The target is cysteine methyltransferase, from bacteria; the sequence shown may be only one domain of it.

Target sequence: MEDPREAVRAVAATIRPGQVMTYGEIAVETGLHPRQVGRHVAALEDIPWWRIVRADGTPATCHGGTAPSLLAQEHVPFRGRRVDLRALASTPDPGRSPGGTA

Starting nanobody (the binder): QVKLEESGGGLVQAGGSLRLSCAASGSPISRFNVGWFRQAPGKEREFVADIQRIRGYTYYADSVKGRFTIYRDNYKNTVYLQMNSLKPEDTAVYYCNAKDLRLLEHYWGQGTQVTVSS

Every structure and every binding effect described here is a computer prediction; nothing was measured in a laboratory.

What happens when the starting nanobody takes three changes at once: F32L in CDR1, with K99L and E105V in CDR3 (numbers simply count along the chain)? Together they are predicted to boost binding, so this version becomes the parent for the next step. None of the three original side chains holds a steady contact with the target, and among the new ones only Leu99 comes near it, grazing Thr14. The differences appear elsewhere as the pose shifts: the binder's Phe47 now packs against the target's Arg16, Leu101 reaches Glu29 and Leu104 reaches Ala10, while Ile54 loses Glu29. The trio may act by resettling the loops, but nothing here separates one change from another.

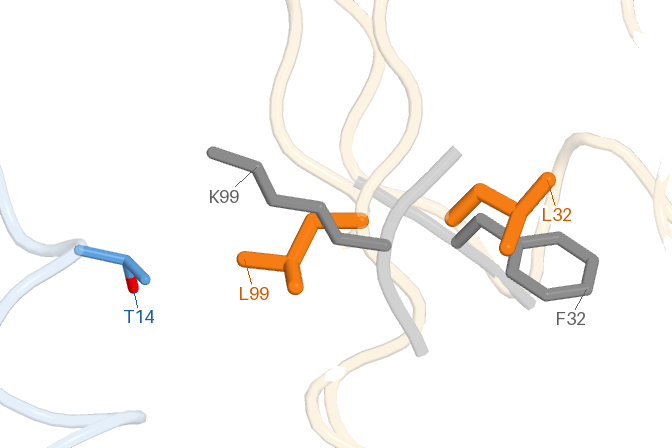
Close-up of F32L and K99L, with the old side chains gray, the new ones orange and the target's Thr14 blue. In every panel, a dashed line is a polar contact in that particular model; the text counts only contacts that most of the models share.

What does Q52N do, shortening a CDR2 side chain while keeping its amide group? It is predicted to boost binding, and the changed nanobody becomes the parent. Gln52 hydrogen-bonds to the backbone of the target's Thr14; Asn52 hydrogen-bonds to the side chain of that same threonine. Around it, Ile54 regains its packing on Glu29, Arg55 packs on Glu25 as well as pairing with its charge, and Tyr71 again rests on Pro98. Leu104 lets go of Ala10. A plausible reading is that the shorter amide lets the neighboring CDR2 residues settle closer to the target.

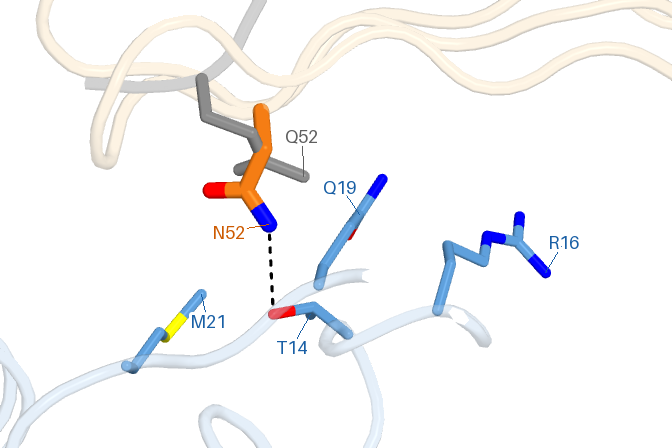
Close-up of Q52N beside the target's Thr14, Arg16, Gln19 and Met21.

Does R31T, which swaps a charged CDR1 side chain for a small polar one, matter? Binding is predicted to stay about the same, so the change is not carried forward. Neither Arg31 nor Thr31 has a steady contact with the target. The pose moves a little, but no contact is clearly won or lost, which fits a position lying outside the working interface.

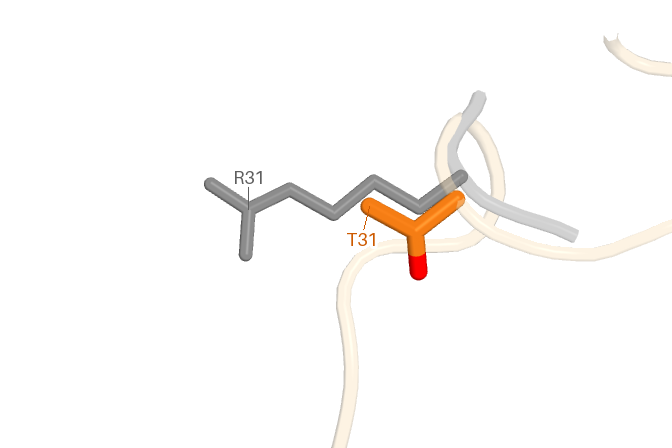
Close-up of R31T, where no target residue is close enough to be drawn.

What if I54E and Y57H in CDR2 are combined with L101R in CDR3? This step is predicted to diminish binding severely, and the parent stays. In the parent, Ile54 packs on the target's Met21, Glu25 and Glu29; Tyr57 packs on Gln19, Val20 and Leu88 and hydrogen-bonds to the backbone of Val20; Leu101 packs on Ala10 and Val11. The model finds no reliable arrangement for the variant, so its new contacts can't be read. Glu54 would put a negative charge near two target glutamates, a likely source of repulsion, though the three changes can't be told apart.

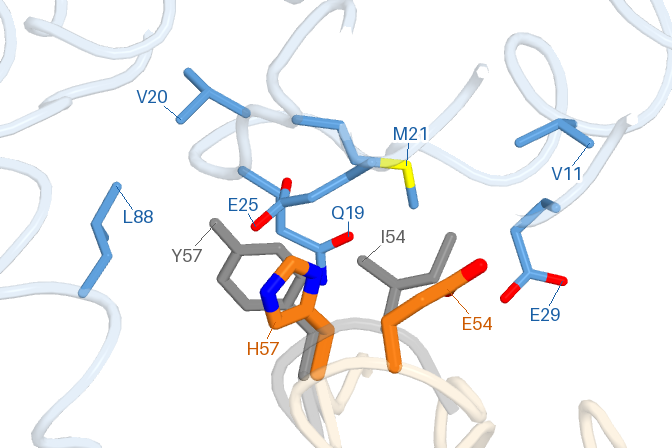
Close-up of I54E and Y57H, laid onto the parent's pose, near the target's Met21, Glu25, Glu29, Val20 and Leu88.

How does the parent respond to R55I, a greasy side chain in place of a charged one in CDR2? The change is predicted to diminish binding severely. Arg55 forms a salt bridge with the target's Glu25, packs on it, and hydrogen-bonds to the backbone of Leu85. Ile55 packs on Gln19 and Met21 instead. Nearby, Arg53 no longer packs on Glu29, Ile54 leaves Glu25, and Tyr57 loses its hydrogen bond to the backbone of Val20; Leu101 gains Thr14. Isoleucine has no charge to offer Glu25, which probably accounts for much of the loss.

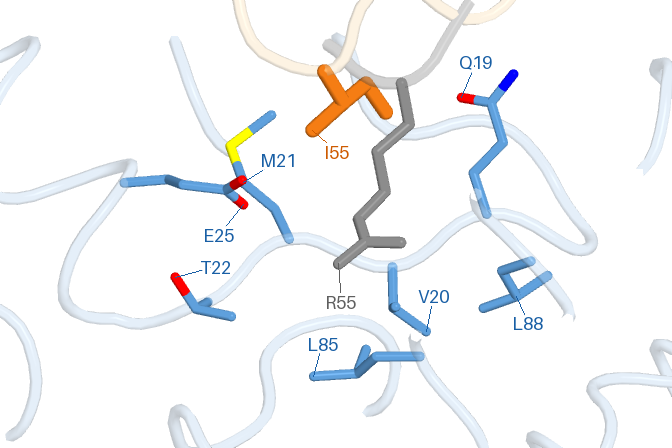
Close-up of R55I near the target's Gln19, Met21, Glu25 and Leu85.

What follows from L32F, which restores the starting residue in CDR1, together with D100L and L101I in CDR3? Predicted binding is severely diminished. Positions 32 and 100 have no steady target contact before or after. Ile101 keeps Val11 and trades Ala10 for Thr14, while Leu104 picks up Ala10. Elsewhere, Asn52 loses its hydrogen bond to Thr14 and Tyr71 drops off Pro98. Those losses fit the direction of the result, but which change causes them stays open.

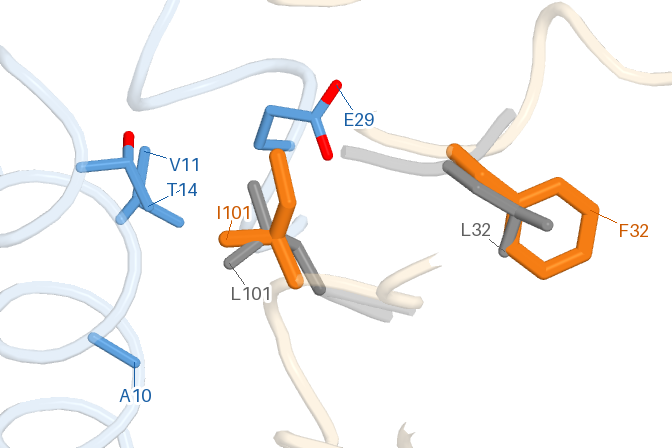
Close-up of L32F and L101I near the target's Ala10, Val11, Thr14 and Glu29.

What does L101G alone do, stripping the side chain from that CDR3 position? It is predicted to diminish binding severely. Leu101 packs on the target's Ala10 and Val11; Gly101 merely skims Glu29. The Asn52 hydrogen bond to Thr14 and the Tyr71 packing on Pro98 vanish too. Glycine has no side chain to cover this greasy patch, so the loss of leucine's bulk is the likely reason.

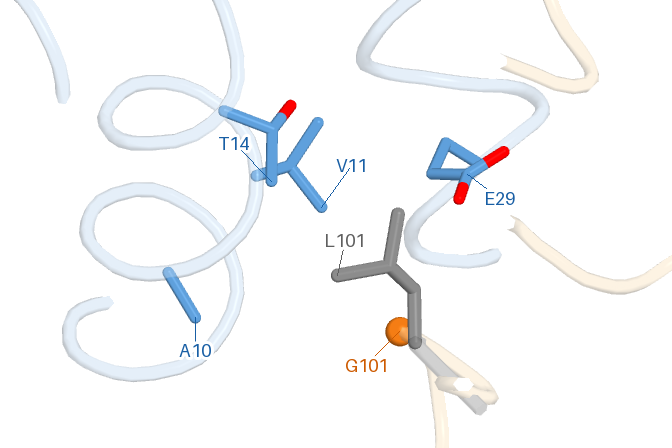
Close-up of L101G near the target's Ala10, Val11, Thr14 and Glu29.

And R55G in CDR2, joined by L101F and H106Y in CDR3? The combination is predicted to diminish binding by a wide margin. At stake are Arg55's salt bridge with Glu25 and Leu101's packing on Ala10 and Val11; His106 has no steady contact to lose. The variant's pose is too uncertain to show what replaces them. Loss of the positive charge at 55 is a reasonable suspect, but this step can't single it out.

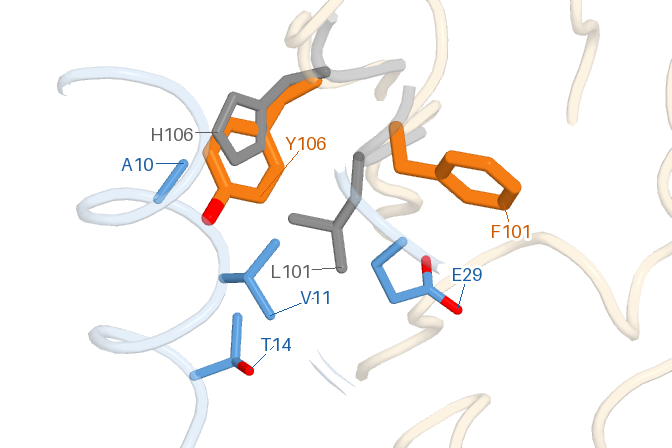
Close-up of L101F and H106Y, laid onto the parent's pose, near the target's Ala10, Val11, Thr14 and Glu29.

Can a greasy side chain serve at position 52, as in N52L? Binding is predicted to be severely diminished. Leu52 still touches the target's Thr14, but by packing rather than by a hydrogen bond. Phe47 loses Arg16, Tyr57 loses Leu88 and Tyr59 loses Pro17. Leucine's side chain can't hydrogen-bond, so it probably suits this polar spot poorly.

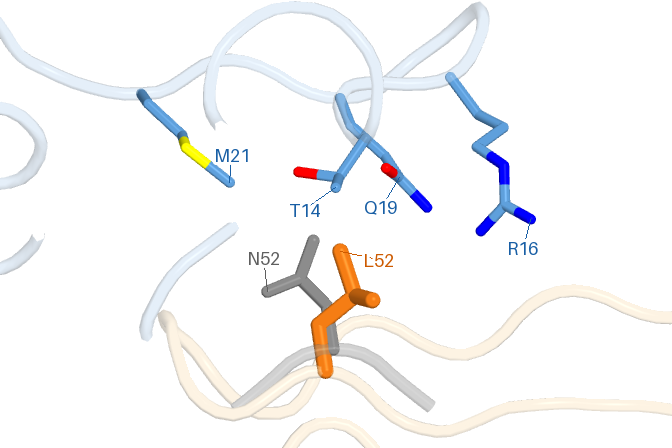
Close-up of N52L near the target's Thr14, Arg16, Gln19 and Met21.

What becomes of the parent with D50N, I51Q and R55H, all in CDR2? The trio is predicted to diminish binding severely. Asp50 forms a salt bridge with the target's Arg16, and Arg55 forms one with Glu25; Ile51 has no steady contact. No trustworthy pose emerges for the variant. Asparagine is neutral and histidine at most weakly charged, so both salt bridges are probably weakened or lost, though their shares can't be divided.

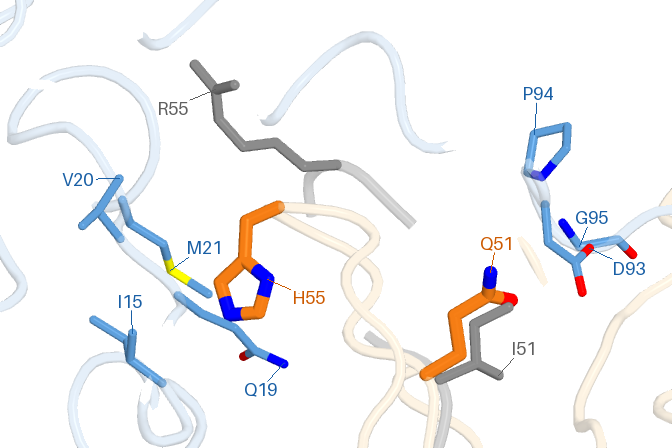
Close-up of I51Q and R55H, laid onto the parent's pose, near the target's Gln19, Val20, Met21 and Asp93.

Would a much larger, aromatic side chain suit CDR3, as in L101W? It is predicted to diminish binding, though less drastically than L101G. Trp101 keeps Val11, gives up Ala10, and adds Thr14 and Glu29. Arg55 also gains packing on Ala89, and Arg102 hydrogen-bonds to the backbones of Val28 and Glu29. The contact list looks richer, so it doesn't explain the decline; tryptophan's bulk may simply fit less well.

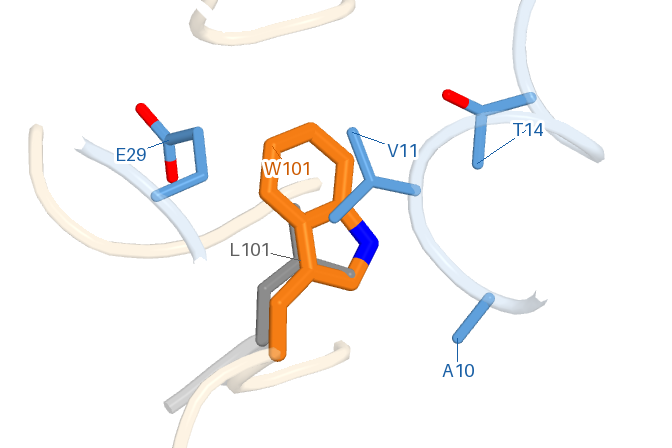
Close-up of L101W near the target's Ala10, Val11, Thr14 and Glu29.

How do D50N and I54L in CDR2 fare alongside L101P in CDR3? Together they are predicted to diminish binding severely. The parent's contacts at these positions are the Asp50 salt bridge with Arg16, Ile54's packing on Met21, Glu25 and Glu29, and Leu101's packing on Ala10 and Val11. The variant's own contacts can't be read with confidence. D50N removes a negative charge that faces a positive one, a probable cost, but the other two changes may matter as much.

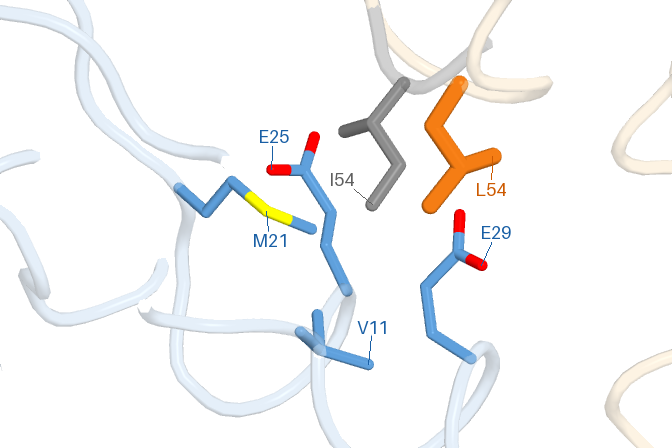
Close-up of I54L near the target's Val11, Met21, Glu25 and Glu29.

What if I54A and Y59S trim CDR2 while L101F enlarges a CDR3 side chain? Predicted binding is severely diminished. Ala54 loses the side-chain packing on Met21, Glu25 and Glu29, keeping only a hydrogen bond from its own backbone to Glu29. Ser59 hydrogen-bonds to Arg16 but no longer packs on Arg16 and Pro17. Phe101 keeps Ala10 and Val11 and adds Thr14 and Glu29, and Arg102 and Leu104 gain contacts as well. The lost bulk in CDR2 may outweigh these gains, though the changes came together.

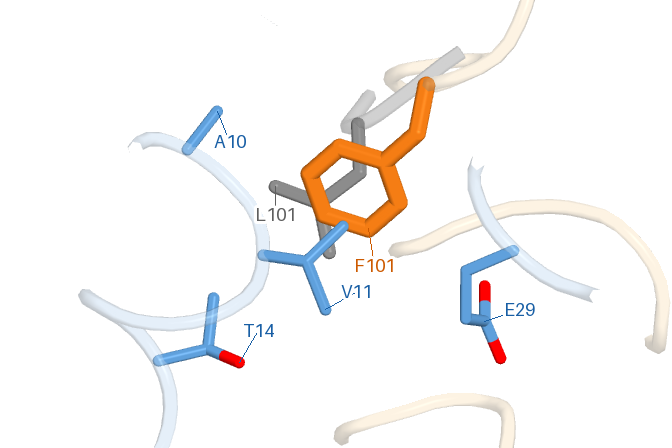
Close-up of L101F near the target's Ala10, Val11, Thr14 and Glu29.

What does R55G do on its own? It is predicted to diminish binding severely, even without companions. Glycine can't replace the arginine side chain that pairs with the target's Glu25 and hydrogen-bonds to the backbone of Leu85. The new pose is not dependable, but that missing side chain is the likely cause.

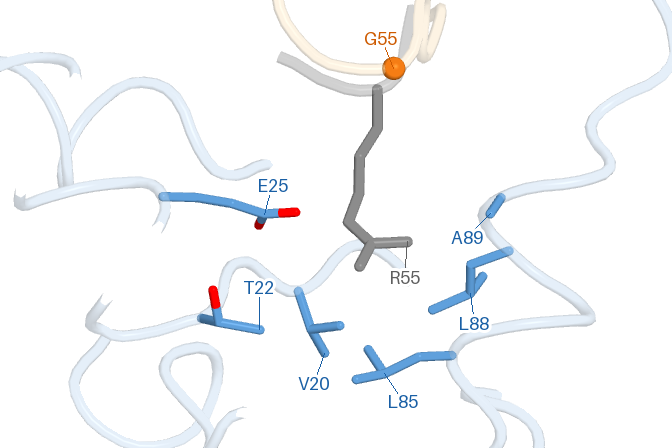
Close-up of R55G, laid onto the parent's pose, near the target's Glu25, Leu85 and Leu88.

And R55M with Y59L in CDR2, plus L101E in CDR3? Binding is predicted to be severely diminished. Met55 is long but uncharged, so it can't form the salt bridge with Glu25. Leu59 replaces a tyrosine that packs on Arg16 and Pro17, and Glu101 brings a charge to the greasy surface of Ala10 and Val11. Each could hurt; without a clear pose, none can be blamed alone.

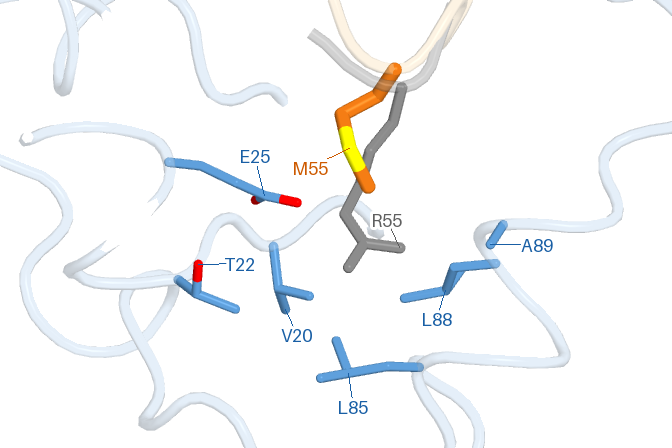
Close-up of R55M, laid onto the parent's pose, near the target's Glu25, Leu85 and Leu88.

Does position 52 need its polar group, or will N52A do? This change is predicted to diminish binding, by less than N52L. Ala52 has no steady target contact, so the hydrogen bond to Thr14 is gone. Ile54 also leaves Glu29, Arg55 stops packing on Glu25 and Tyr71 leaves Pro98, while Leu104 gains Ala10. The missing amide probably explains part of the drop.

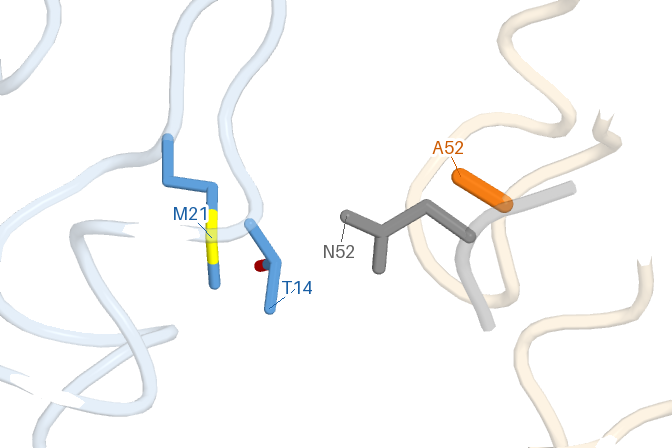
Close-up of N52A near the target's Thr14 and Met21.

Is a small polar side chain enough there, as in N52S? It too is predicted to diminish binding. Serine can hydrogen-bond, yet Ser52 makes no steady contact with Thr14, perhaps because it is shorter than asparagine. Tyr71 loses Pro98 and Leu101 loses Ala10, against one gain, Leu104 on Ala10.

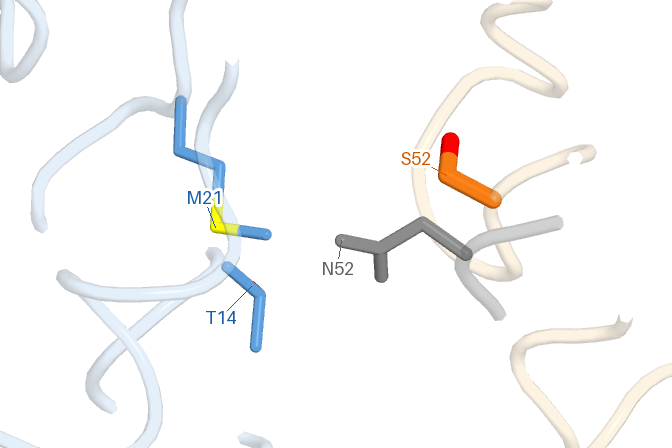
Close-up of N52S near the target's Thr14 and Met21.

What about R55V, a compact greasy side chain in CDR2? Binding is predicted to be severely diminished. Valine is neutral and short, so neither the salt bridge with Glu25 nor the hydrogen bond to the backbone of Leu85 can be kept. The variant's pose is unclear, but the result agrees with R55I and R55G.

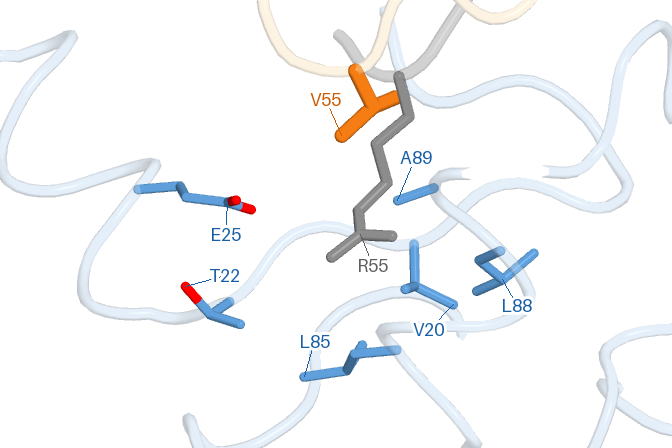
Close-up of R55V near the target's Glu25, Leu85 and Leu88.

Finally, what do I54Y, T58I and Y59A do together in CDR2? They are predicted to diminish binding severely. Tyr54 keeps the packing on Met21, Glu25 and Glu29 and even adds a hydrogen bond to Glu29. But Ile58 loses the hydrogen bond from the backbone of position 58 to Gln19, and Ala59 hardly meets Arg16. Asn52 also loses Thr14, and both Arg53 and Arg55 lose packing on glutamates. The small Ala59 is one likely weakness, though the step doesn't isolate it.

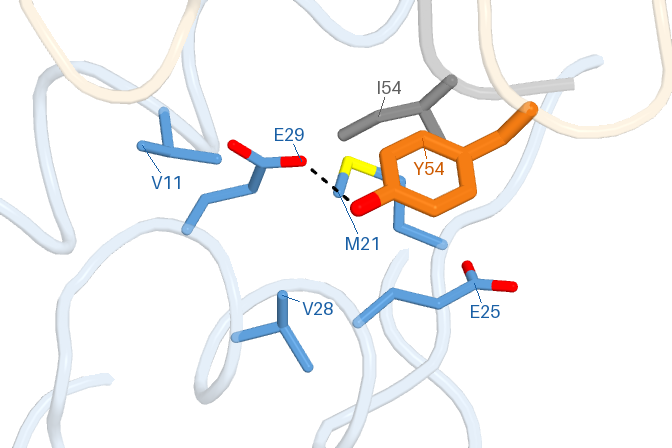
Close-up of I54Y near the target's Met21, Glu25, Val28 and Glu29.

Which design stands at the end? It is the parent formed by F32L, K99L, E105V and then Q52N, predicted to boost binding greatly over the starting nanobody, with only moderate confidence in its modelled interface.

Final nanobody: QVKLEESGGGLVQAGGSLRLSCAASGSPISRLNVGWFRQAPGKEREFVADINRIRGYTYYADSVKGRFTIYRDNYKNTVYLQMNSLKPEDTAVYYCNALDLRLLVHYWGQGTQVTVSS

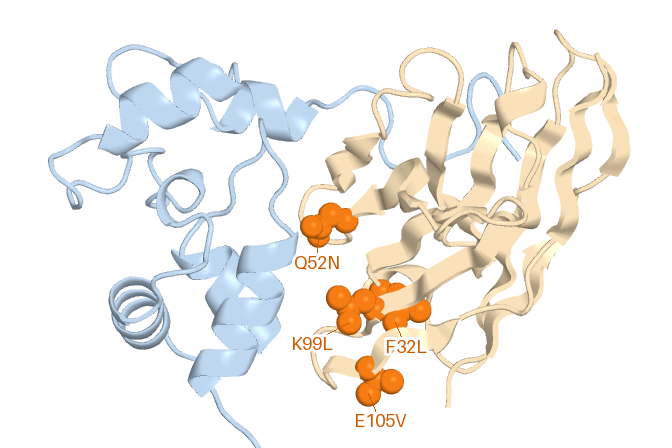
The whole final complex, with the target pale blue, the binder pale orange and the side chains that differ from the start shown as orange spheres.

So what does this target want from a binder? The predictions favor a CDR2 that matches its charges. Position 55 has the clearest case: arginine meets Glu25, and isoleucine, glycine and valine each fail badly alone. Asp50 opposite Arg16 looks similarly useful, though D50N was tried only in company, and Arg53 opposite Glu29 was never tested. Position 52 favors asparagine, which reaches Thr14; glutamine, alanine and serine are predicted to be weaker, and leucine much weaker.

Position 101 favors a mid-sized greasy side chain against Ala10 and Val11. Glycine is far too small and tryptophan also loses ground, while the other replacements appeared only in mixed steps. Ile54, Tyr57 and Tyr59 supply packing that seems worth keeping, but every change to them came with others, so that advice is tentative. Position 31 seems free to vary. Above all, the predictions advise against removing the charge at 55 or emptying position 101, and they warn that a longer list of contacts does not guarantee stronger predicted binding.